The target is a bacterial glycosidase, an enzyme of the kind that cleaves glycosidic bonds. Its binding site is a mostly helical surface flanked by a loop and a short stretch of strand.

Target sequence: MDVSPGEKLARFIFYNRQFSVMNRVVKFGAFIPPSNSDQISVYRISTLADGEVWAIGREYVETEKRRIKARADFLAQQVYENDLNVIPDTQPHELHANITPFPANKSERQSIARKLALLSDLVLMPTG

The starting design is a helical minibinder of 73 residues: SEEAEREARAHLAEFKRLKKRVVAAMRRHDSAQLDKLKAELKRLGAKIRDPQVKRQWEAAVKAMEDWQEEQAQ

Modelled complex:
């Protein structure tokens, strides 16, 4: 595998229902692929300071209609333990990667997403 | 206080270790181990005094129970 199991990954979160500020947890919806897709986008962040991660989000991930609110930080090991791959995909950014292939079955997708969310750390977007 | 902060960090570390074991058991569909780990989580929960750590613990227990319910269907 090209991404080391010990490497840290970030999943950017745009929707309030996908995390809880009060409980400081990531909800499994953050790890569900879009309809018609078997993958989710992540960024490799092991070599980055926290501010650099947010800068990637602002420059390459945010759009006018889809603003970053938080992110989930987790290890590539967690992906591999769910029989998924972390595949570098350097468009739009050299540290971009995809987690793939999520199974087509909804219940199986949710089961994987719950495991990833359970082990992830919520990091809130800095205000200001 | 410094003692309360050290205690909260220790409970959080133990909680994170238990979460890893929970996810490993989920991946293996090991129901007996999940029952044991739920009991361990509940014993830890009884010791948690920091409100933020307690809320994280509560969310994890609920997520575990939701996962188990989904597998039973």
């Amino acid at each position: 595998m090209d991404v080391s199991p010990g490497e840290k990954l970030a999943r950017f979160i745009f929707y309030n229902r996908q995390f809880s500020v009060m409980n400081r947890v990531v909800k499994f919806g953050a790890f569900i692929p879009p309809s018609n897709s078997d993958q989710i986008s992540v960024y490799r962040i092991s070599t980055l300071a926290d501010g650099e991660v947010w800068a990637i989000g602002r420059e390459y991930v945010e759009t006018e209609k889809r603003r970053i609110k938080a992110r989930a930080d987790f290890l590539a090991q967690q992906v591999y333990e769910n029989d998924l791959n972390v595949i570098p995909d350097t468009q739009p950014h050299e540290l971009h990667a995809n987690i793939t292939p999520f199974p087509a079955n909804k219940s199986e997708r949710q089961s994987i997403a719950r495991k990833l969310a359970l082990l992830s750390d919520l990091v809130l977007m800095p205000t200001g | 206080s410094e003692e309360a902060e050290r205690e909260a960090r220790a409970h959080l570390a133990e909680f994170k270790r238990l979460k890893k074991r929970v996810v490993a058991a989920m991946r293996r569909h090991d129901s007996a181990q999940l029952d044991k780990l739920k009991a361990e989580l509940k014993r830890l929960g009884a010791k948690i005094r920091d409100p933020q750590v307690k809320r994280q613990w509560e969310a994890a227990v609920k997520a575990m129970e939701d996962w188990q319910e989904e597998q039973a269907q």

On the target, one helix presents Gln110, Ser111, Arg114, Lys115, Leu118 and Leu119, with Glu81 and Asp121 nearby, and the loop contributes Met22 to Val25. The binder's first helix lies against Lys115 and the two leucines, while its third helix runs from the loop to Arg114. All structures here are computed rather than measured, as is every verdict on whether a substitution strengthens binding, weakens it or leaves it unchanged. Each round modifies the current lead, the best design so far, which at first is the starting design.

Round 1 changes Lys20 to Thr and Arg27 to Pro in the binder's first helix. Lys20 only grazes target Leu119, whereas Arg27 rests against target Glu81 and hydrogen bonds to its backbone. The predicted effect is negative, and the variant cannot be placed reliably on the target. Proline cannot supply that hydrogen bond and tends to disrupt helices, making it the likelier cause, although the two substitutions are not separated.

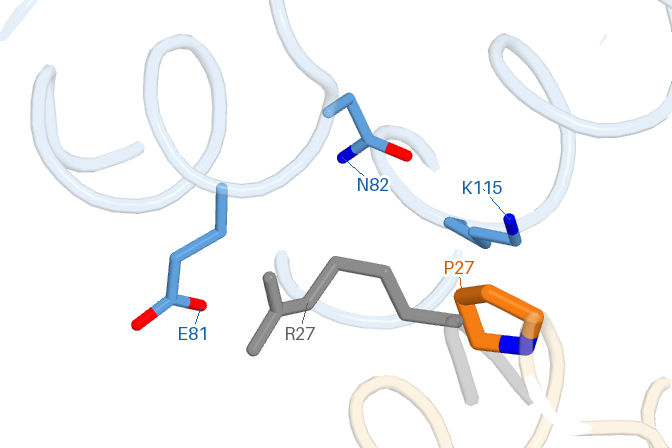
Arg27 to Pro, with the old side chain in gray, the new one in orange, and target Glu81, Asn82 and Lys115 in blue. Throughout, dashed lines are the polar contacts of just the one model drawn; the text goes by what most predictions agree on, which may be fewer bonds.

Round 2 changes Gln56 to Met in the third helix, where the glutamine lies against target Arg24. By the model, this variant is less likely to bind, and no well-defined complex emerges. Methionine has a similar reach but lacks the polar amide; the contacts do not reveal why that matters here.

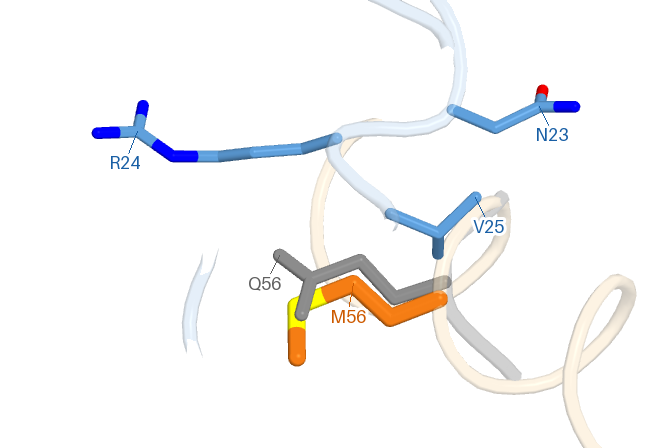
Gln56 to Met, overlaid on the earlier design's pose, beside target Asn23, Arg24 and Val25.

In round 3 the substitution is Lys20 to Trp, at the binder position that brushes target Leu119. The result is a predicted loss, with the binder's placement left uncertain. A nearby leucine might welcome a nonpolar partner, but the rigid indole ring may be too bulky for this spot.

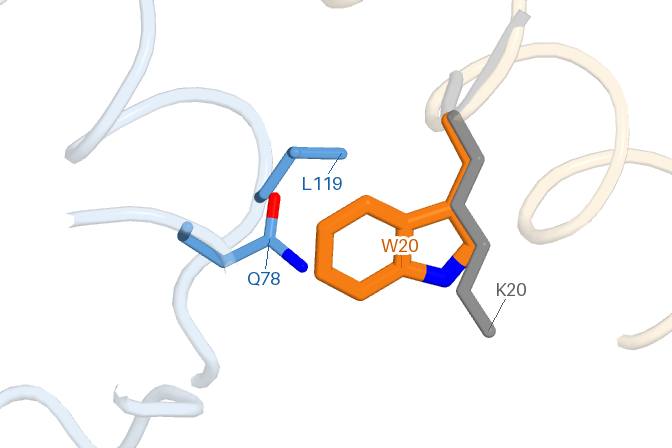
Lys20 to Trp, overlaid on the earlier pose, near target Gln78 and Leu119.

Round 4 changes Glu70 to Trp near the end of the third helix. The glutamate lies along target Arg114 and forms a salt bridge with it. The substitution is predicted to diminish binding and yields no dependable arrangement of the two proteins. Tryptophan can stack against arginine, but here it probably fails to make up for the lost charge pair.

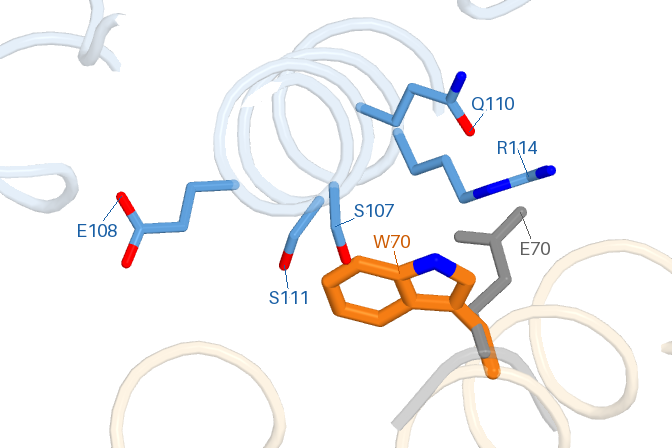
Glu70 to Trp, overlaid on the earlier pose, with target Ser107, Gln110, Ser111 and Arg114.

Round 5 combines Gln52 to Asp with Lys62 to Glu, both in the third helix. Gln52 leans on target Arg24, and Lys62 has no consistent partner on the target. The modelled interface deteriorates, leaving no trustworthy contacts to inspect. Aspartate may be too short to take glutamine's place at the loop, or the charge reversal at position 62 may be responsible.

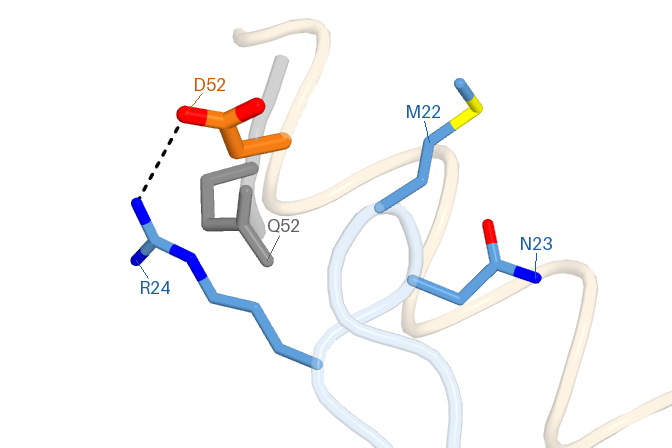
Gln52 to Asp beside target Met22, Asn23 and Arg24.

Round 6 pairs Gln52 to Glu with Ala60 to Lys. The first alters the same contact with target Arg24, and the second replaces a methyl group that just reaches target Leu118. Binding is predicted to weaken, and the binder finds no clear position. A long, charged lysine could fit poorly beside the leucine, though either substitution could be at fault.

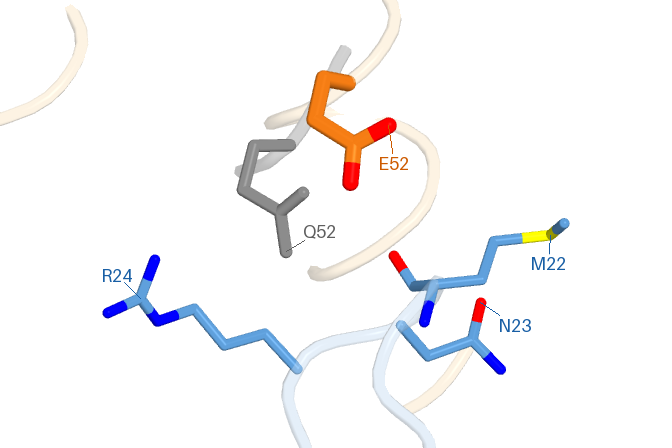
Gln52 to Glu, overlaid on the earlier pose, beside target Met22, Asn23 and Arg24.

Round 7, still working from the starting design, changes Ala63 to Ser in the third helix. The alanine makes only glancing contact with target Arg114. The outcome is a large predicted gain, and this variant becomes the current lead. Ser63 sits against target Leu118, and farther along the interface binder Gln52 gains a hydrogen bond to the backbone of target Asn23. Serine adds only a hydroxyl group, so a subtle reseating of the helix is a plausible explanation, but the contacts do not fully account for so large an effect.

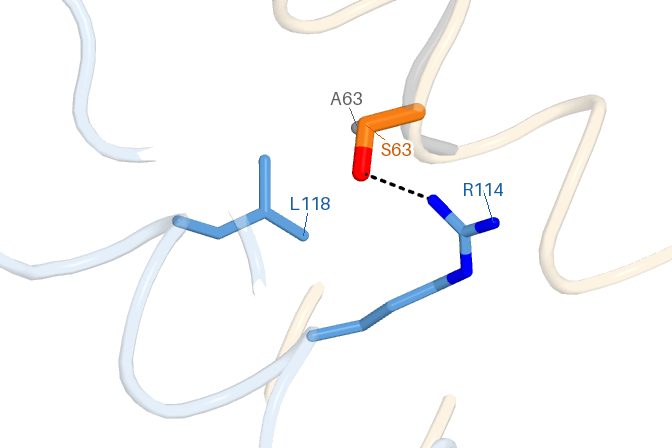
Ala63 to Ser with target Arg114 and Leu118.

Round 8 changes Arg55 to Trp and Gln56 to His, both facing the target loop. Binder Arg55 lies across target Met22 and Asn23 and hydrogen bonds to the Met22 backbone, while binder Gln56 touches target Arg24. The model finds the variant far less likely to bind and offers no convincing complex. Two rings probably cannot follow the loop as the flexible side chains do, though their separate effects are unknown.

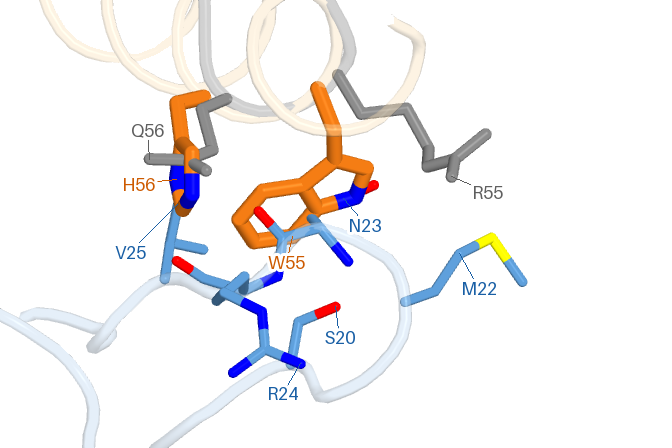
Arg55 to Trp and Gln56 to His, overlaid on the earlier pose, along target Met22 to Val25.

Round 9 changes Val23 to Ile in the first helix, where the valine nestles among target Lys115, Leu118 and Leu119. The predicted effect is strongly negative, and the binder loses its defined placement. Since isoleucine is larger by only one carbon, the likely lesson is that valine already fills the available space.

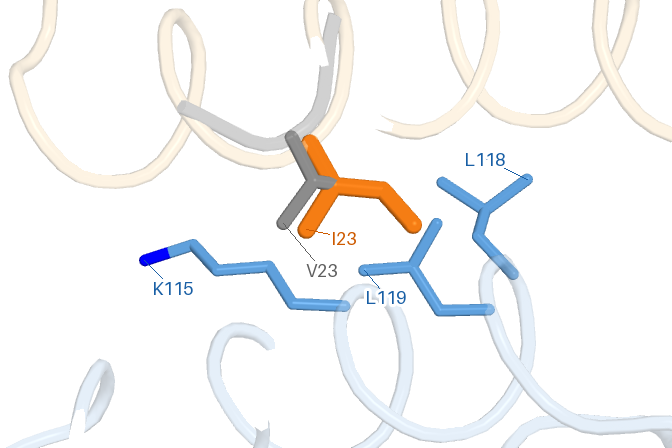
Val23 to Ile, overlaid on the earlier pose, among target Lys115, Leu118 and Leu119.

Round 10 combines Lys20 to Leu with Gln56 to Met. The lysine skims target Leu119, and the glutamine rests on target Arg24. The modelled interface improves, and both substitutions join Ser63 in the current lead. Leu20 now makes fuller contact with Leu119 and Met56 keeps the contact with Arg24, although binder Gln52 loses its hydrogen bond to target Asn23.

Leucine against leucine is a natural hydrophobic pairing, without the bulk of the tryptophan in round 3, and may explain the gain. However, Leu20 is not tested alone. Nor does round 2 rule out a contribution from Met56, because that variant has neither Ser63 nor Leu20, and a substitution's effect can depend on its background.

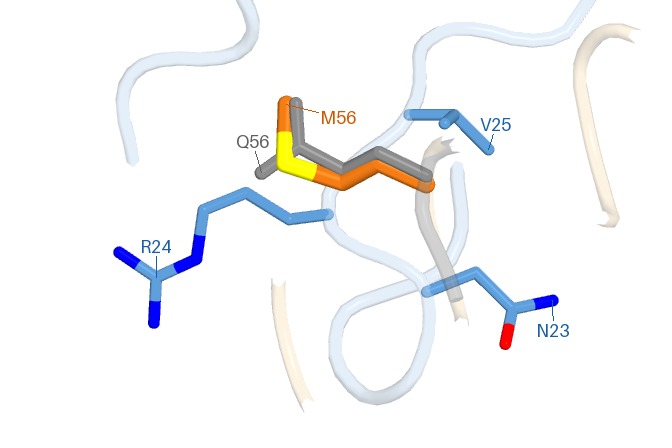
Gln56 to Met beside target Asn23, Arg24 and Val25.

Round 11 changes Lys19 to Trp and Val23 to Ile in the first helix. Lys19 lies on target Leu118 and hydrogen bonds to its backbone, and Val23 meets target Lys115 and both leucines. A large predicted loss follows, with no reliable model of the complex. Ile23 is already unfavorable by itself in round 9, so little can be concluded about Trp19, even though it removes the lysine's hydrogen-bonding amine.

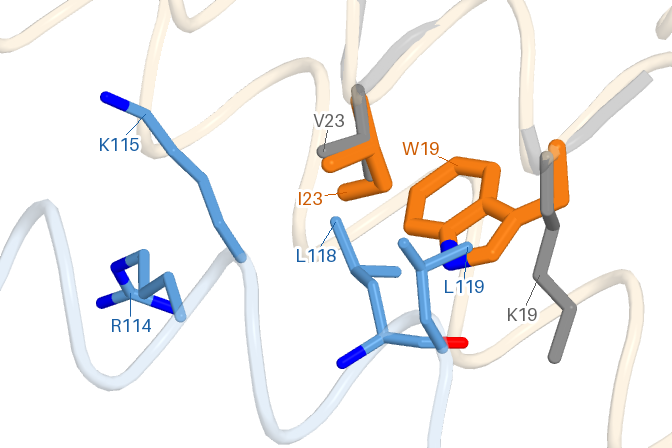
Lys19 to Trp and Val23 to Ile, overlaid on the earlier pose, with target Arg114, Lys115, Leu118 and Leu119.

Round 12 makes Gln52 to Glu on its own. In the current lead, this glutamine touches target Arg24 and hydrogen bonds to the backbone of target Met22. The substitution is predicted to diminish binding sharply. Glu52 stays against Arg24 and even forms a salt bridge with it, but the backbone hydrogen bond disappears. An amide can donate a hydrogen bond to a carbonyl and a carboxylate cannot, so the new charge pair appears to be a poor exchange for that bond.

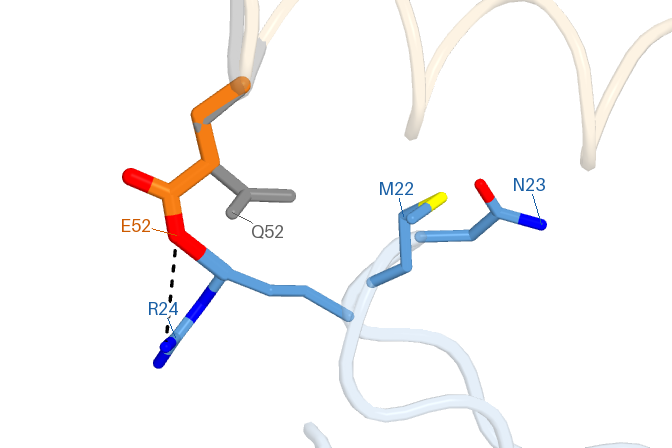
Gln52 to Glu beside target Met22, Asn23 and Arg24.

In round 13 the substitution is Arg27 to Leu. By now the binder's arginine contacts target Glu81 and Lys115 and forms a salt bridge with the glutamate. The variant is less likely to bind, according to the model. Leu27 keeps both neighbors and adds target Asn82, but it cannot pair with a charge. Here the salt bridge seems to be worth more than the extra packing.

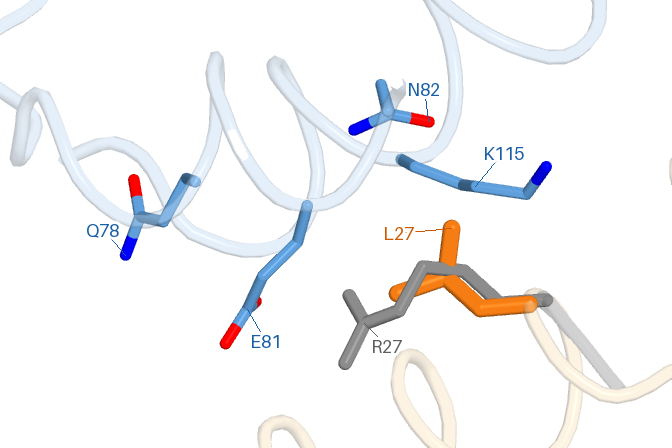
Arg27 to Leu with target Gln78, Glu81, Asn82 and Lys115.

Round 14 changes Ala59 to Ile in the third helix, where the alanine's methyl group meets target Val25. The modelled interface deteriorates markedly. Ile59 retains Val25 and also reaches target Asn23, so lost contact at this position is not the explanation. The branched side chain may instead crowd the loop and keep the helix from settling against it.

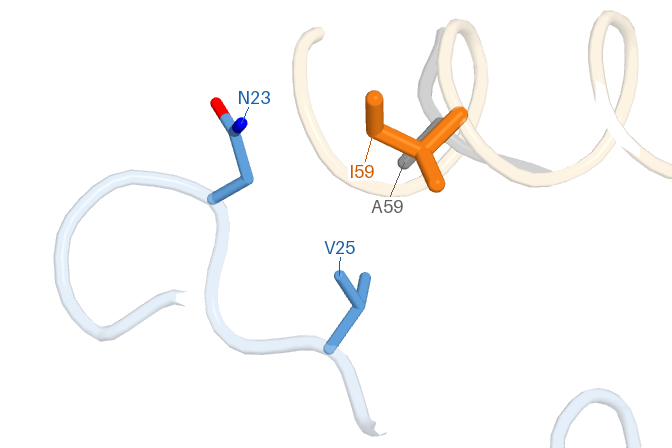
Ala59 to Ile beside target Asn23 and Val25.

Round 15 combines Leu41 to Ile with Met56 to Gln, which restores the original residue there. Leu41, in the binder's second helix, makes no persistent contact with the target, while Met56 lies on target Arg24. The predicted loss is large. Ile41 likewise has no regular partner, Gln56 still touches Arg24, and binder Gln52 regains its hydrogen bond to the backbone of target Asn23. These contacts do not explain the result. Methionine may pack better in this background, or isoleucine may disturb the binder's own fold.

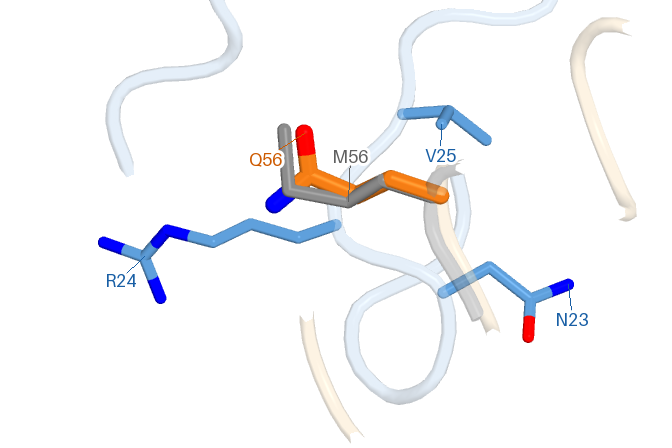
Met56 to Gln beside target Asn23, Arg24 and Val25.

Round 16 changes Glu70 to Leu. In the current lead, the glutamate hydrogen bonds to target Gln110 and forms a salt bridge with target Arg114. The predicted effect is negative. Leu70 settles against target Ser107, Gln110 and Ser111, and binder Asp66 takes up a salt bridge with Arg114, which apparently does not compensate. Together with round 4, this suggests that such a polar patch suits a carboxylate better than a hydrophobic group.

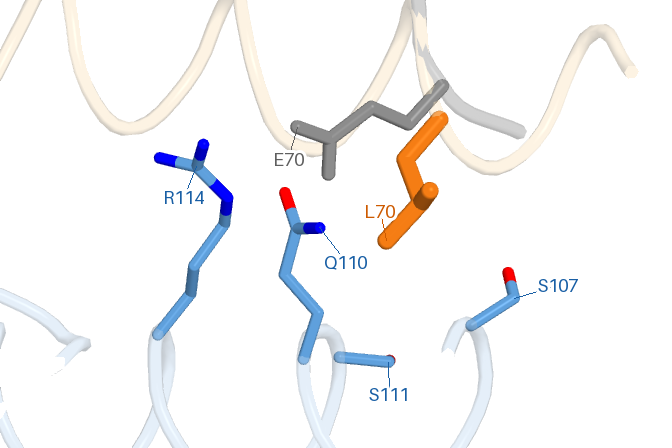
Glu70 to Leu with target Ser107, Gln110, Ser111 and Arg114.

Round 17 changes Lys19 to Gln and Met26 to Glu in the first helix. Lys19 holds target Leu118 through packing and a backbone hydrogen bond, and Met26 covers target Lys115 and Leu118. By the model, binding becomes far less likely, and the geometry of the complex is unresolved. Glutamate could attract Lys115, but it probably also puts a charge against the leucine, while glutamine may fall short of the backbone. Either change could account for the loss.

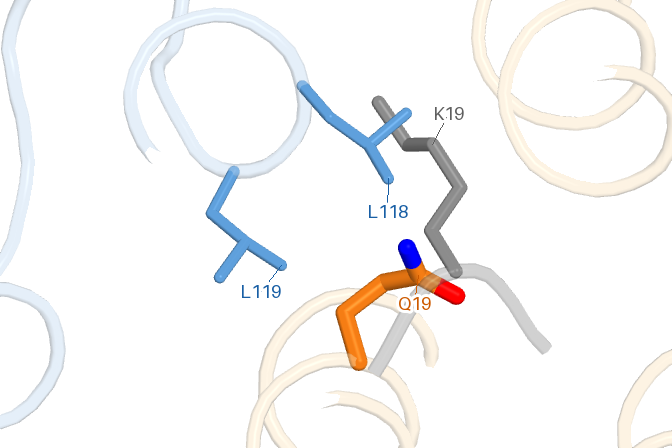
Lys19 to Gln beside target Leu118 and Leu119.

Round 18 changes Arg55 to Glu, replacing the binder side chain that spans target Met22 and Asn23 and hydrogen bonds to the Met22 backbone. This is predicted to diminish binding greatly, and no credible bound arrangement remains. Glutamate is shorter, oppositely charged and unable to donate a hydrogen bond. As in round 12, the loop seems to need a donor from the binder.

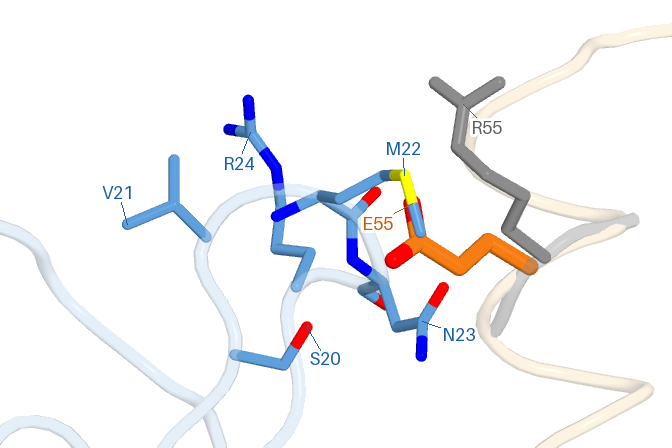
Arg55 to Glu, overlaid on the earlier pose, along target Ser20 to Arg24.

Round 19 combines Arg27 to His with Arg55 to Phe. The first arginine touches target Lys115 and pairs with target Glu81, and the second engages target Met22 and Asn23. The outcome is a large predicted loss, with the binder's position again undetermined. Histidine is shorter and mostly neutral, and phenylalanine has no donor group, so both polar links are probably lost, though the share of each is unknown.

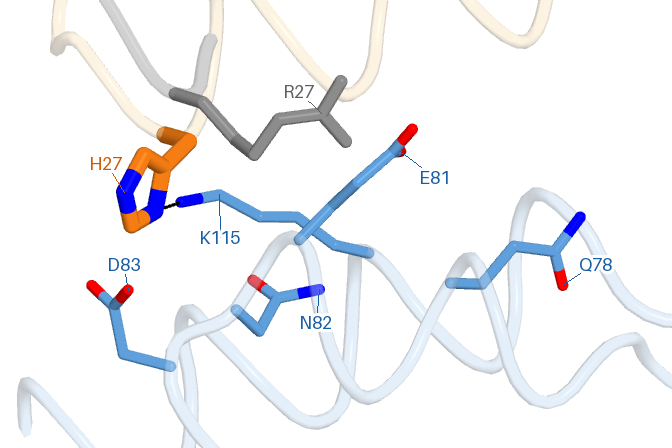
Arg27 to His with target Gln78, Glu81, Asn82 and Lys115.

The best design overall is the lead from round 10, which carries Lys20 to Leu, Gln56 to Met and Ala63 to Ser. Its interface is modelled with confidence, and it is predicted to be far more likely to bind than the starting design.

Final sequence: SEEAEREARAHLAEFKRLKLRVVAAMRRHDSAQLDKLKAELKRLGAKIRDPQVKRMWEAAVKSMEDWQEEQAQ

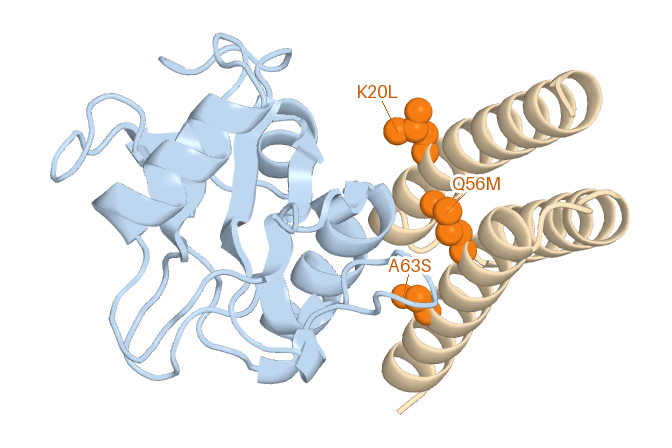
The whole final complex, with the target in pale blue, the binder in pale orange and the side chains that differ from the start as orange spheres.

For this target, the predictions favor a closely fitted nonpolar center bordered by specific polar contacts. On the binder's first helix, Leu20, Val23 and Met26 cover the patch formed by target Lys115, Leu118 and Leu119, and Arg27 supplies a positive charge for target Glu81. On the third helix, the preference is for hydrogen bond donors, Gln52 and Arg55, facing the backbone of target Met22, and for small residues, Ala59 and especially Ser63, against target Val25 and Leu118. Binder Glu70 suits target Gln110 and Arg114, while Met56 against target Arg24 is supported only in the company of Leu20 and Ser63. The binder also uses Lys16 to pair with target Asp121, Lys19 to reach the backbone of target Leu118, and Trp67 to contact target Ser111, Arg114 and Lys115, although none of these three, nor Met26, is varied alone.

The predictions argue against added bulk at binder positions 23 and 59, tryptophan at 20, acidic residues at 52 and 55, and hydrophobic replacements for the charges at 27 and 70. They favor side chains that fit the available space and preserve the existing polar links over those that simply touch more of the target.